# Side-chain preferences of a minibinder against a Colwellia DUF6979 protein

A phenylalanine near the end of a helix is the landmark of the site studied here, on a DUF6979 family protein from an unclassified Colwellia. Around it lie leucines, asparagines and several charged residues. All effects described were assessed at the interface of computationally predicted structures, so neither structures nor outcomes were measured.

Target sequence: MSNYGKYGLVALNAVNKLNSMKEIAPSNAWDEAAAFVFPTQLSSRKKGCPRSSFLGLCEEGKVKGVKSGNYTSSKANKAYANDAAELLKNTPKLTTKELWGKVISNAEPKAHNSQMNVVAALFHEGYLITG

Starting minibinder: NHSEKLEELEEIILEAFKLLEAIAKAIQKMKDEKLKERMSEALSEIFMFLMRLQRRIQQQKEREEEEEKQ

Folding the sequences together gives this model.
């Protein structure tokens, strides 16, 4: 069974939509995937940190089947996600807790809010382009 | 040949993803919130299985393409 948490599952469902035969914007793919995973928790569907992490990876061209572009205005979550992707390339066994500790080490203290679950899910299921 | 059969399997899996979306929408119409959550979790497990199967098929196609070049 997957152990990436719910937001890792949202990311995987979203990338599956983006790689299917239908054209869909990355933000819409995320929102539809969130509805699939959270049938009753409307606030969970709208959580910004994991969403911005996913869109930030898409923006940098790191998600298989998704062209780079301009998908999010979030600078911080985009940076955390992209830094974590590079860390996983070099050290694949890092946990989400370890990833978060490393990516926030030079910034103001901030609680983890599912950003690394997105990155870990995409990486371990073969959807991150690391290079 | 193997390449045609692997493509047929991929097409079947794409149809299965369409069915999962239809089931998810039906689940969203249910009134019992505990049941909706349990059924949604089961649907998500099926999604993960199909996604990983699709990945295995793609990996097999890549191996066969590499072997044909040698």
């Amino acid at each position: 069974m997957s152990n990436y948490g719910k937001y890792g599952l949202v990311a995987l469902n979203a990338v599956n939509k983006l790689n299917s035969m239908k054209e869909i914007a990355p933000s819409n793919a995320w929102d539809e995937a969130a509805a699939f995973v959270f049938p009753t928790q409307l606030s969970s569907r709208k959580k910004g940190c994991p969403r911005s992490s996913f869109l930030g990876l898409c923006e940098e061209g790191k998600v298989k089947g998704v062209k780079s572009g301009n998908y999010t205005s979030s600078k911080a979550n985009k940076a955390y996600a992209n830094d974590a992707a590079e860390l996983l390339k070099n050290t694949p066994k890092l946990t989400t807790k370890e990833l978060w500790g490393k990516v926030i080490s030079n910034a103001e203290p901030k609680a983890h809010n599912s950003q690394m679950n997105v990155v870990a899910a995409l990486f371990h299921e073969g959807y991150l382009i690391t290079g | 040949n193997h390449s045609e059969k692997l493509e047929e399997l991929e097409e079947i899996i794409l149809e299965a993803f369409k069915l999962l979306e239809a089931i998810a929408k039906a689940i969203q119409k249910m009134k019992d919130e505990k049941l909706k959550e349990r059924m949604s979790e089961a649907l998500s497990e099926i999604f993960m299985f199909l996604m990983r199967l699709q990945r295995r098929i793609q990996q097999q196609k890549e191996r066969e393409e590499e072997e044909e070049k040698q």

The 70-residue binder laid two helices across this phenylalanine, target F36, and its surroundings. Each round mutated the best design so far, called the reference, and was compared with it.

## 1. K36R/M48L

On binder helix 2, K36 rested against target T40, and M48 against target L9 and L12. With K36R/M48L the modelled interface deteriorated. Arginine preserved the T40 contact, but L48 only grazed target L9, L12 and E125. The shorter reach of leucine may have been responsible, although neither mutation was tested alone.

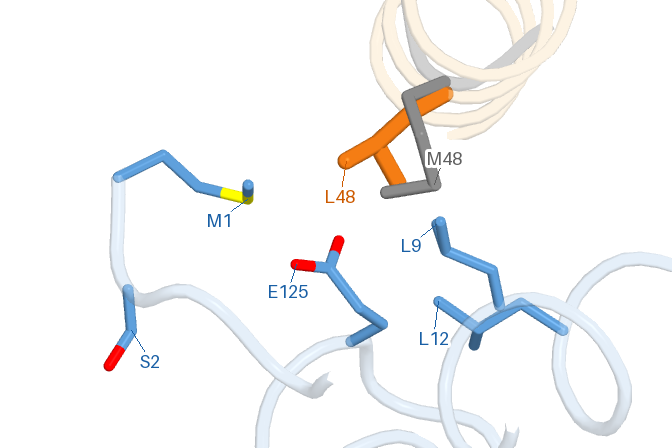
M48L near target L9, L12 and E125, with the old side chain in gray, the new in orange and target residues in blue. In every panel, a dashed line is a polar contact in that particular model; the discussion ignores those that don't recur across predictions.

## 2. L43F

L43F enlarged a helix 2 leucine that lay against target F36. It was predicted to impair binding severely. The new ring still met F36, but binder F47 lost its contacts with target L9 and F36, suggesting that the extra bulk displaced this neighbour one turn away.

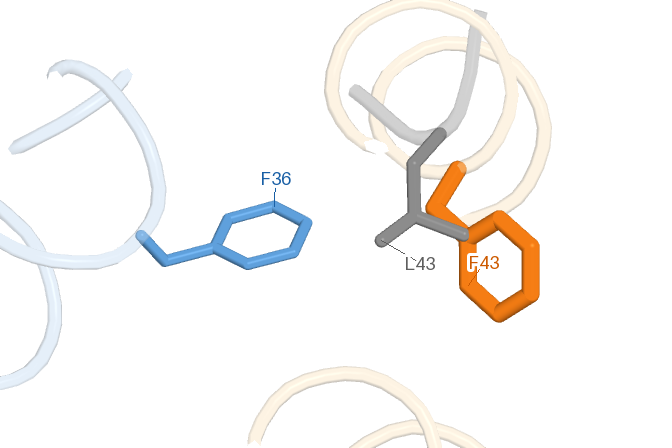
L43F beside target F36.

## 3. F17T/Q54I

This pair replaced F17, which leaned on target N16 from helix 1, and Q54, which skimmed target N16 and Y127 from helix 2. The modelled interface deteriorated. T17 hydrogen-bonded to N16 and I54 remained marginal, while binder M51 shifted from target L12 and E125 towards N16. A hydrogen bond may have been poor compensation for the ring's broad surface, though Q54I could also have contributed.

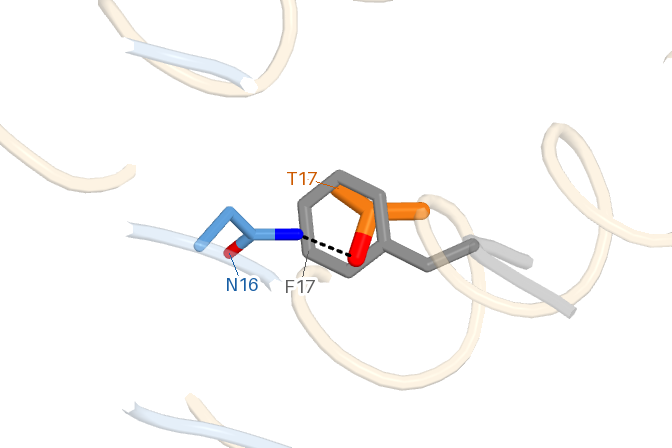
F17T beside target N16.

## 4. K18R

K18R exchanged one positive residue for another at a helix 1 position with no persistent target contact. Predicted binding was essentially unchanged, and the reference was retained. Arginine found no lasting partner either, which probably explains the indifference.

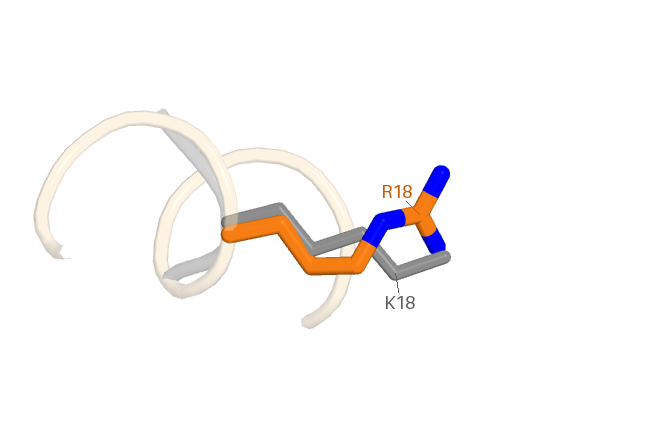
K18R, with no target residue near enough to be drawn.

## 5. E21L/E33D

Binder E21, on helix 1, formed a salt bridge with target K17 and touched target F36, while E33, on helix 2, met target T40. E21L/E33D caused a large deterioration of the modelled interface. D33 kept its contact, but L21 left F36 and only brushed K17. Loss of the charge pair is the likelier cause, although the mutations were not separated.

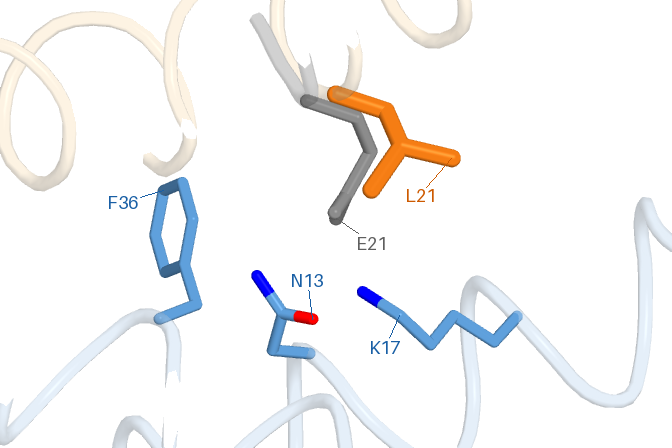
E21L with target N13, K17 and F36.

## 6. E37R

E37R reversed the charge of a helix 2 residue that hydrogen-bonded to T40 and Q41 in a target loop. The modelled interface fared about the same, and the mutation was not kept. R37 lost both bonds and scarcely reached Q41. Those bonds apparently contributed little, perhaps because water could satisfy the same groups.

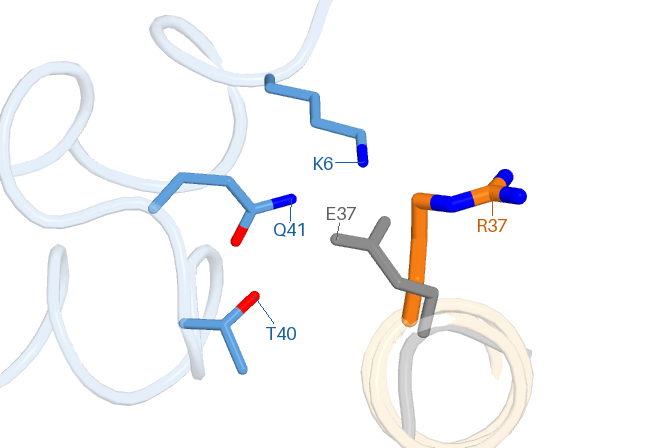
E37R with target K6, T40 and Q41.

## 7. S40T/Q54H

On helix 2, binder S40 hydrogen-bonded to the backbone of target F36 and touched target P39, while Q54 lay at the fringe of target N16 and Y127. S40T/Q54H was predicted to improve binding and became the reference. Binder T40 gave up the hydrogen bond and nestled against target V37 and P39, whereas H54 only grazed N16. Threonine's extra methyl group plausibly suited this nonpolar patch, but the gain belongs to the pair.

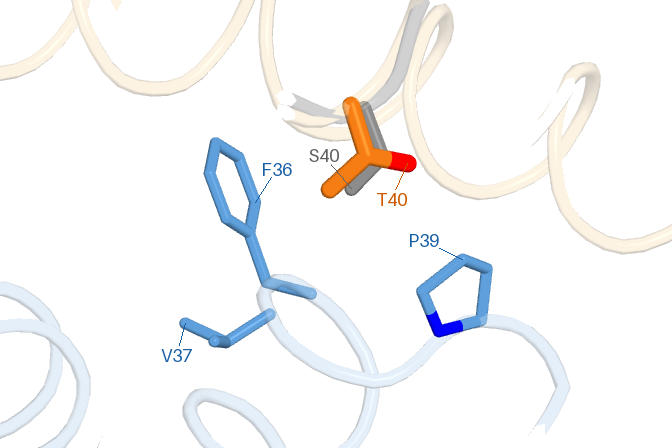
S40T with target F36, V37 and P39.

## 8. F17Y/L43M

F17Y/L43M altered the binder's ring against target N16 and its leucine against target F36. Relative to the new reference, the modelled interface deteriorated. Y17 kept its contact and added a hydrogen bond to N16, but M43 scarcely reached F36. Flexible methionine may have covered that ring less well, although a cost from tyrosine's hydroxyl cannot be excluded.

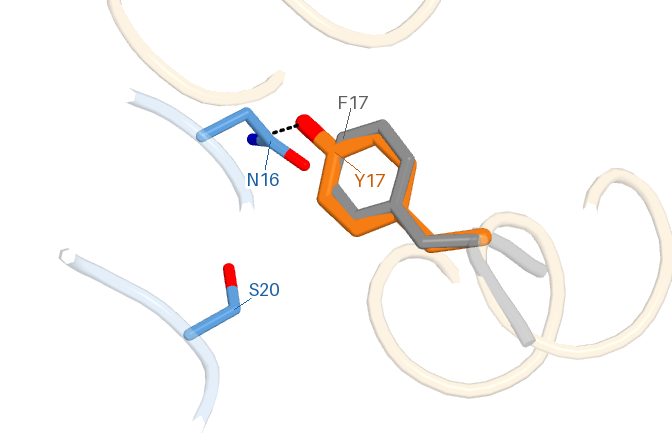
F17Y with target N16 and S20.

## 9. F47W

Binder F47 occupied the middle of the helix 2 contact surface, among target L9, L12, N13, N16 and F36. With tryptophan there, the modelled interface deteriorated sharply. W47 retained L12, N13 and N16 but lost L9 and F36. The larger indole probably could not settle into the space that accommodated a phenyl ring.

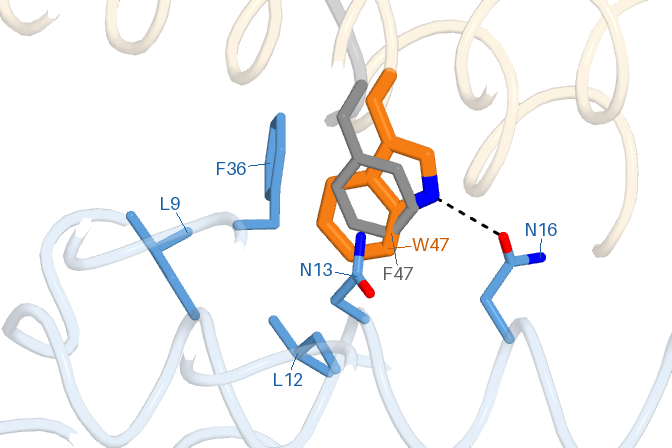
F47W among target L9, L12, N13, N16 and F36.

## 10. L19A/E21D

Two helix 1 residues were shortened: L19, which had no stable target contact, and E21, the partner of target K17 and F36. Predicted binding hardly moved, and the reference stood. A19 stayed out of contact, while D21 lost F36 but preserved the salt bridge. Charge therefore seemed more important than length at position 21.

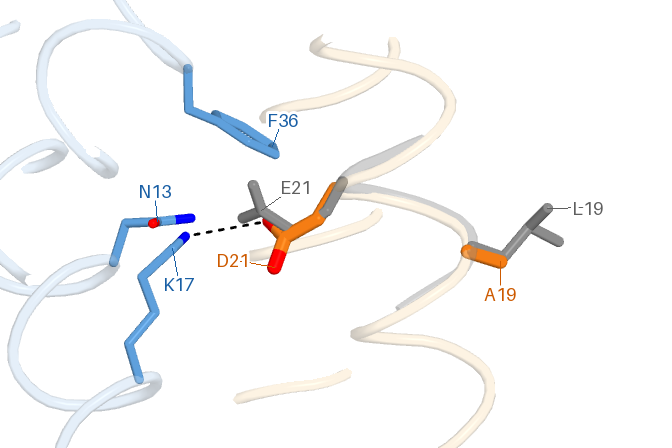
L19A/E21D with target N13, K17 and F36.

## 11. E33W/F47R

E33W/F47R replaced the binder's glutamate beside target T40 and its central phenylalanine. The pair was predicted to impair binding greatly. W33 only skimmed that threonine. R47 touched target N13 and hydrogen-bonded to N16, but abandoned L9, L12 and F36. A charge probably suited these hydrophobic residues poorly, though E33W may have shared the blame.

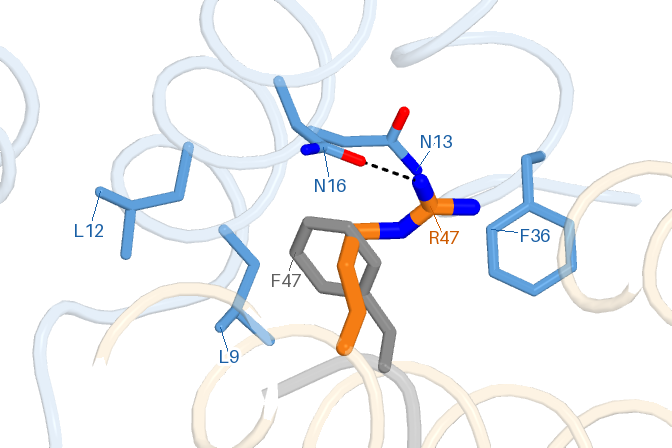
F47R among target L9, L12, N13, N16 and F36.

## 12. M51I

M51I introduced a branched side chain where the helix 2 methionine spanned target L12, E125 and Y127. The modelled interface deteriorated. I51 kept Y127 and met target N16, but lost L12 and E125. Bridging the target's helix and its C-terminal region appeared to need methionine's length and flexibility.

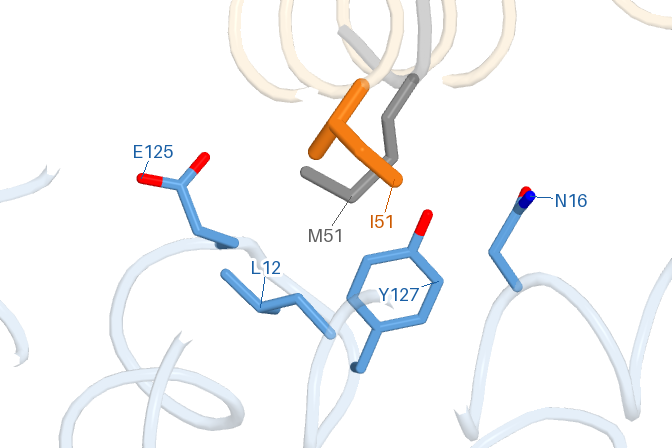
M51I with target L12, N16, E125 and Y127.

## 13. L43I

L43I replaced the binder leucine against target F36 with its isomer. There was no appreciable change in predicted binding, and leucine was retained. I43 still met F36 and no other contact changed, consistent with a position that accepts a branched aliphatic residue of this size.

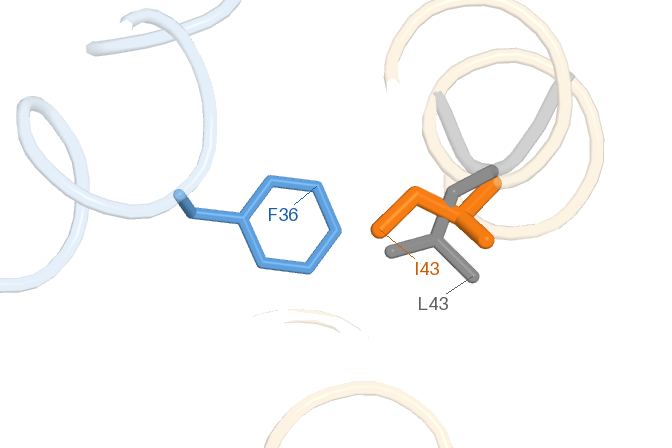
L43I beside target F36.

## 14. S44Q

S44Q lengthened a helix 2 serine that made only glancing contact with target L9 and F36. It was predicted to impair binding. Q44 nevertheless pressed against both and hydrogen-bonded to the backbone of target F36 and V37, while binder T40 lost V37. The contacts do not readily explain the result, although crowding of that threonine is possible.

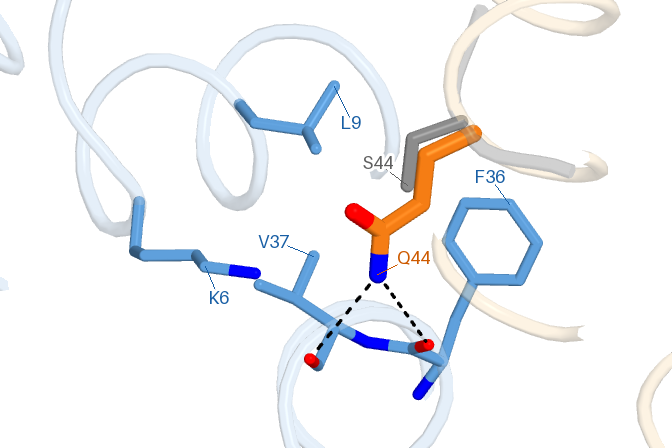
S44Q with target K6, L9, F36 and V37.

## 15. E21K

E21K reversed the charge of the binder glutamate that paired with target K17 and touched F36. A severe deterioration of the modelled interface followed. K21 held no stable target contact, presumably because K17 repelled it. This single mutation supported the preference for an acid suggested by rounds 5 and 10.

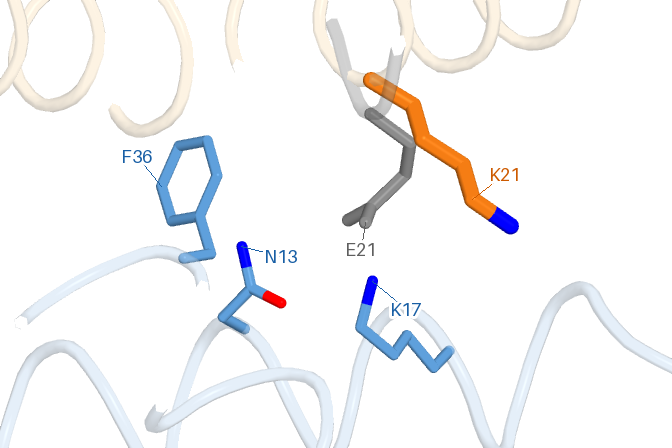
E21K with target N13, K17 and F36.

## 16. Q28R

Binder Q28, near the end of helix 1, hydrogen-bonded to the backbone of target A35 and touched target P39. With Q28R the modelled interface improved, and the mutation was kept. Arginine preserved both interactions and also lay against A35, while binder L20 gained contact with target F36. The more extensive packing apparently outweighed any repulsion from nearby target R45.

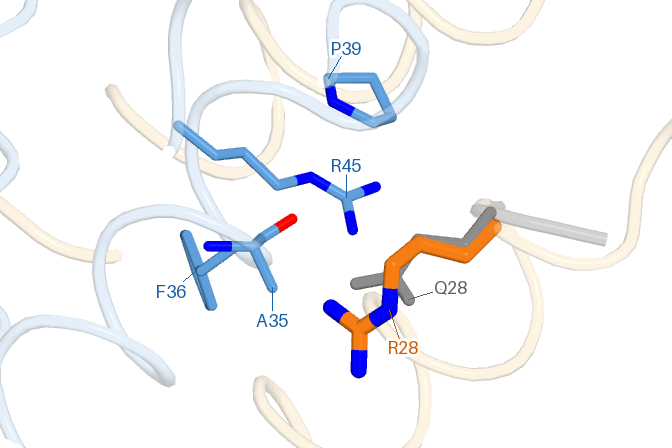
Q28R with target A35, F36, P39 and R45.

## The final design and what the target favors

The best design carried Q28R/S40T/Q54H. Its interface was confidently modelled, and it was predicted to bind better than the starting design.

Final sequence: NHSEKLEELEEIILEAFKLLEAIAKAIRKMKDEKLKERMTEALSEIFMFLMRLHRRIQQQKEREEEEEKQ

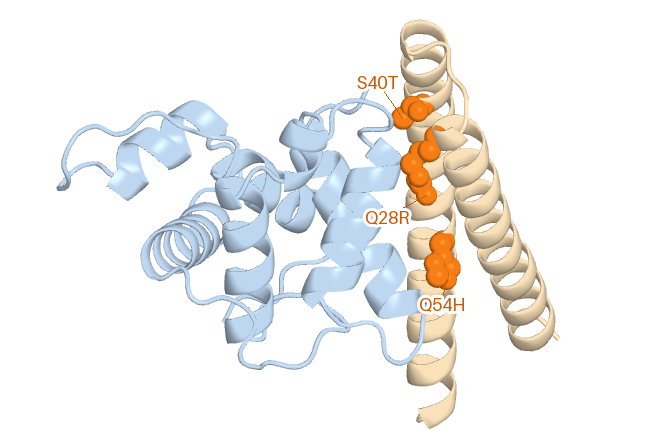
The final complex, with the target in pale blue, the binder in pale orange and the Q28R/S40T/Q54H side chains as orange spheres.

The predictions favor a closely fitted hydrophobic centre on binder helix 2. Phenylalanine suits position 47, facing target L9, L12, N13 and N16, and leucine or isoleucine suits 43, against target F36. Methionine is preferred at 51, between target L12 and Y127, and possibly at 48. On helix 1, they favor an acid at 21 to pair with target K17, and arginine at 28 against target A35 and P39. Threonine at 40, histidine at 54 and phenylalanine at 17 are supported only by paired mutations, while positions 18 and 37 tolerate arginine.

The models argue against larger rings at binder positions 43 and 47, glutamine in place of the small serine at 44, and a positive charge at 21 or, probably, 47. Extra hydrogen bonds are no reliable guide to predicted binding at this site, where the favored designs preserve the nonpolar fit and the salt bridge to target K17.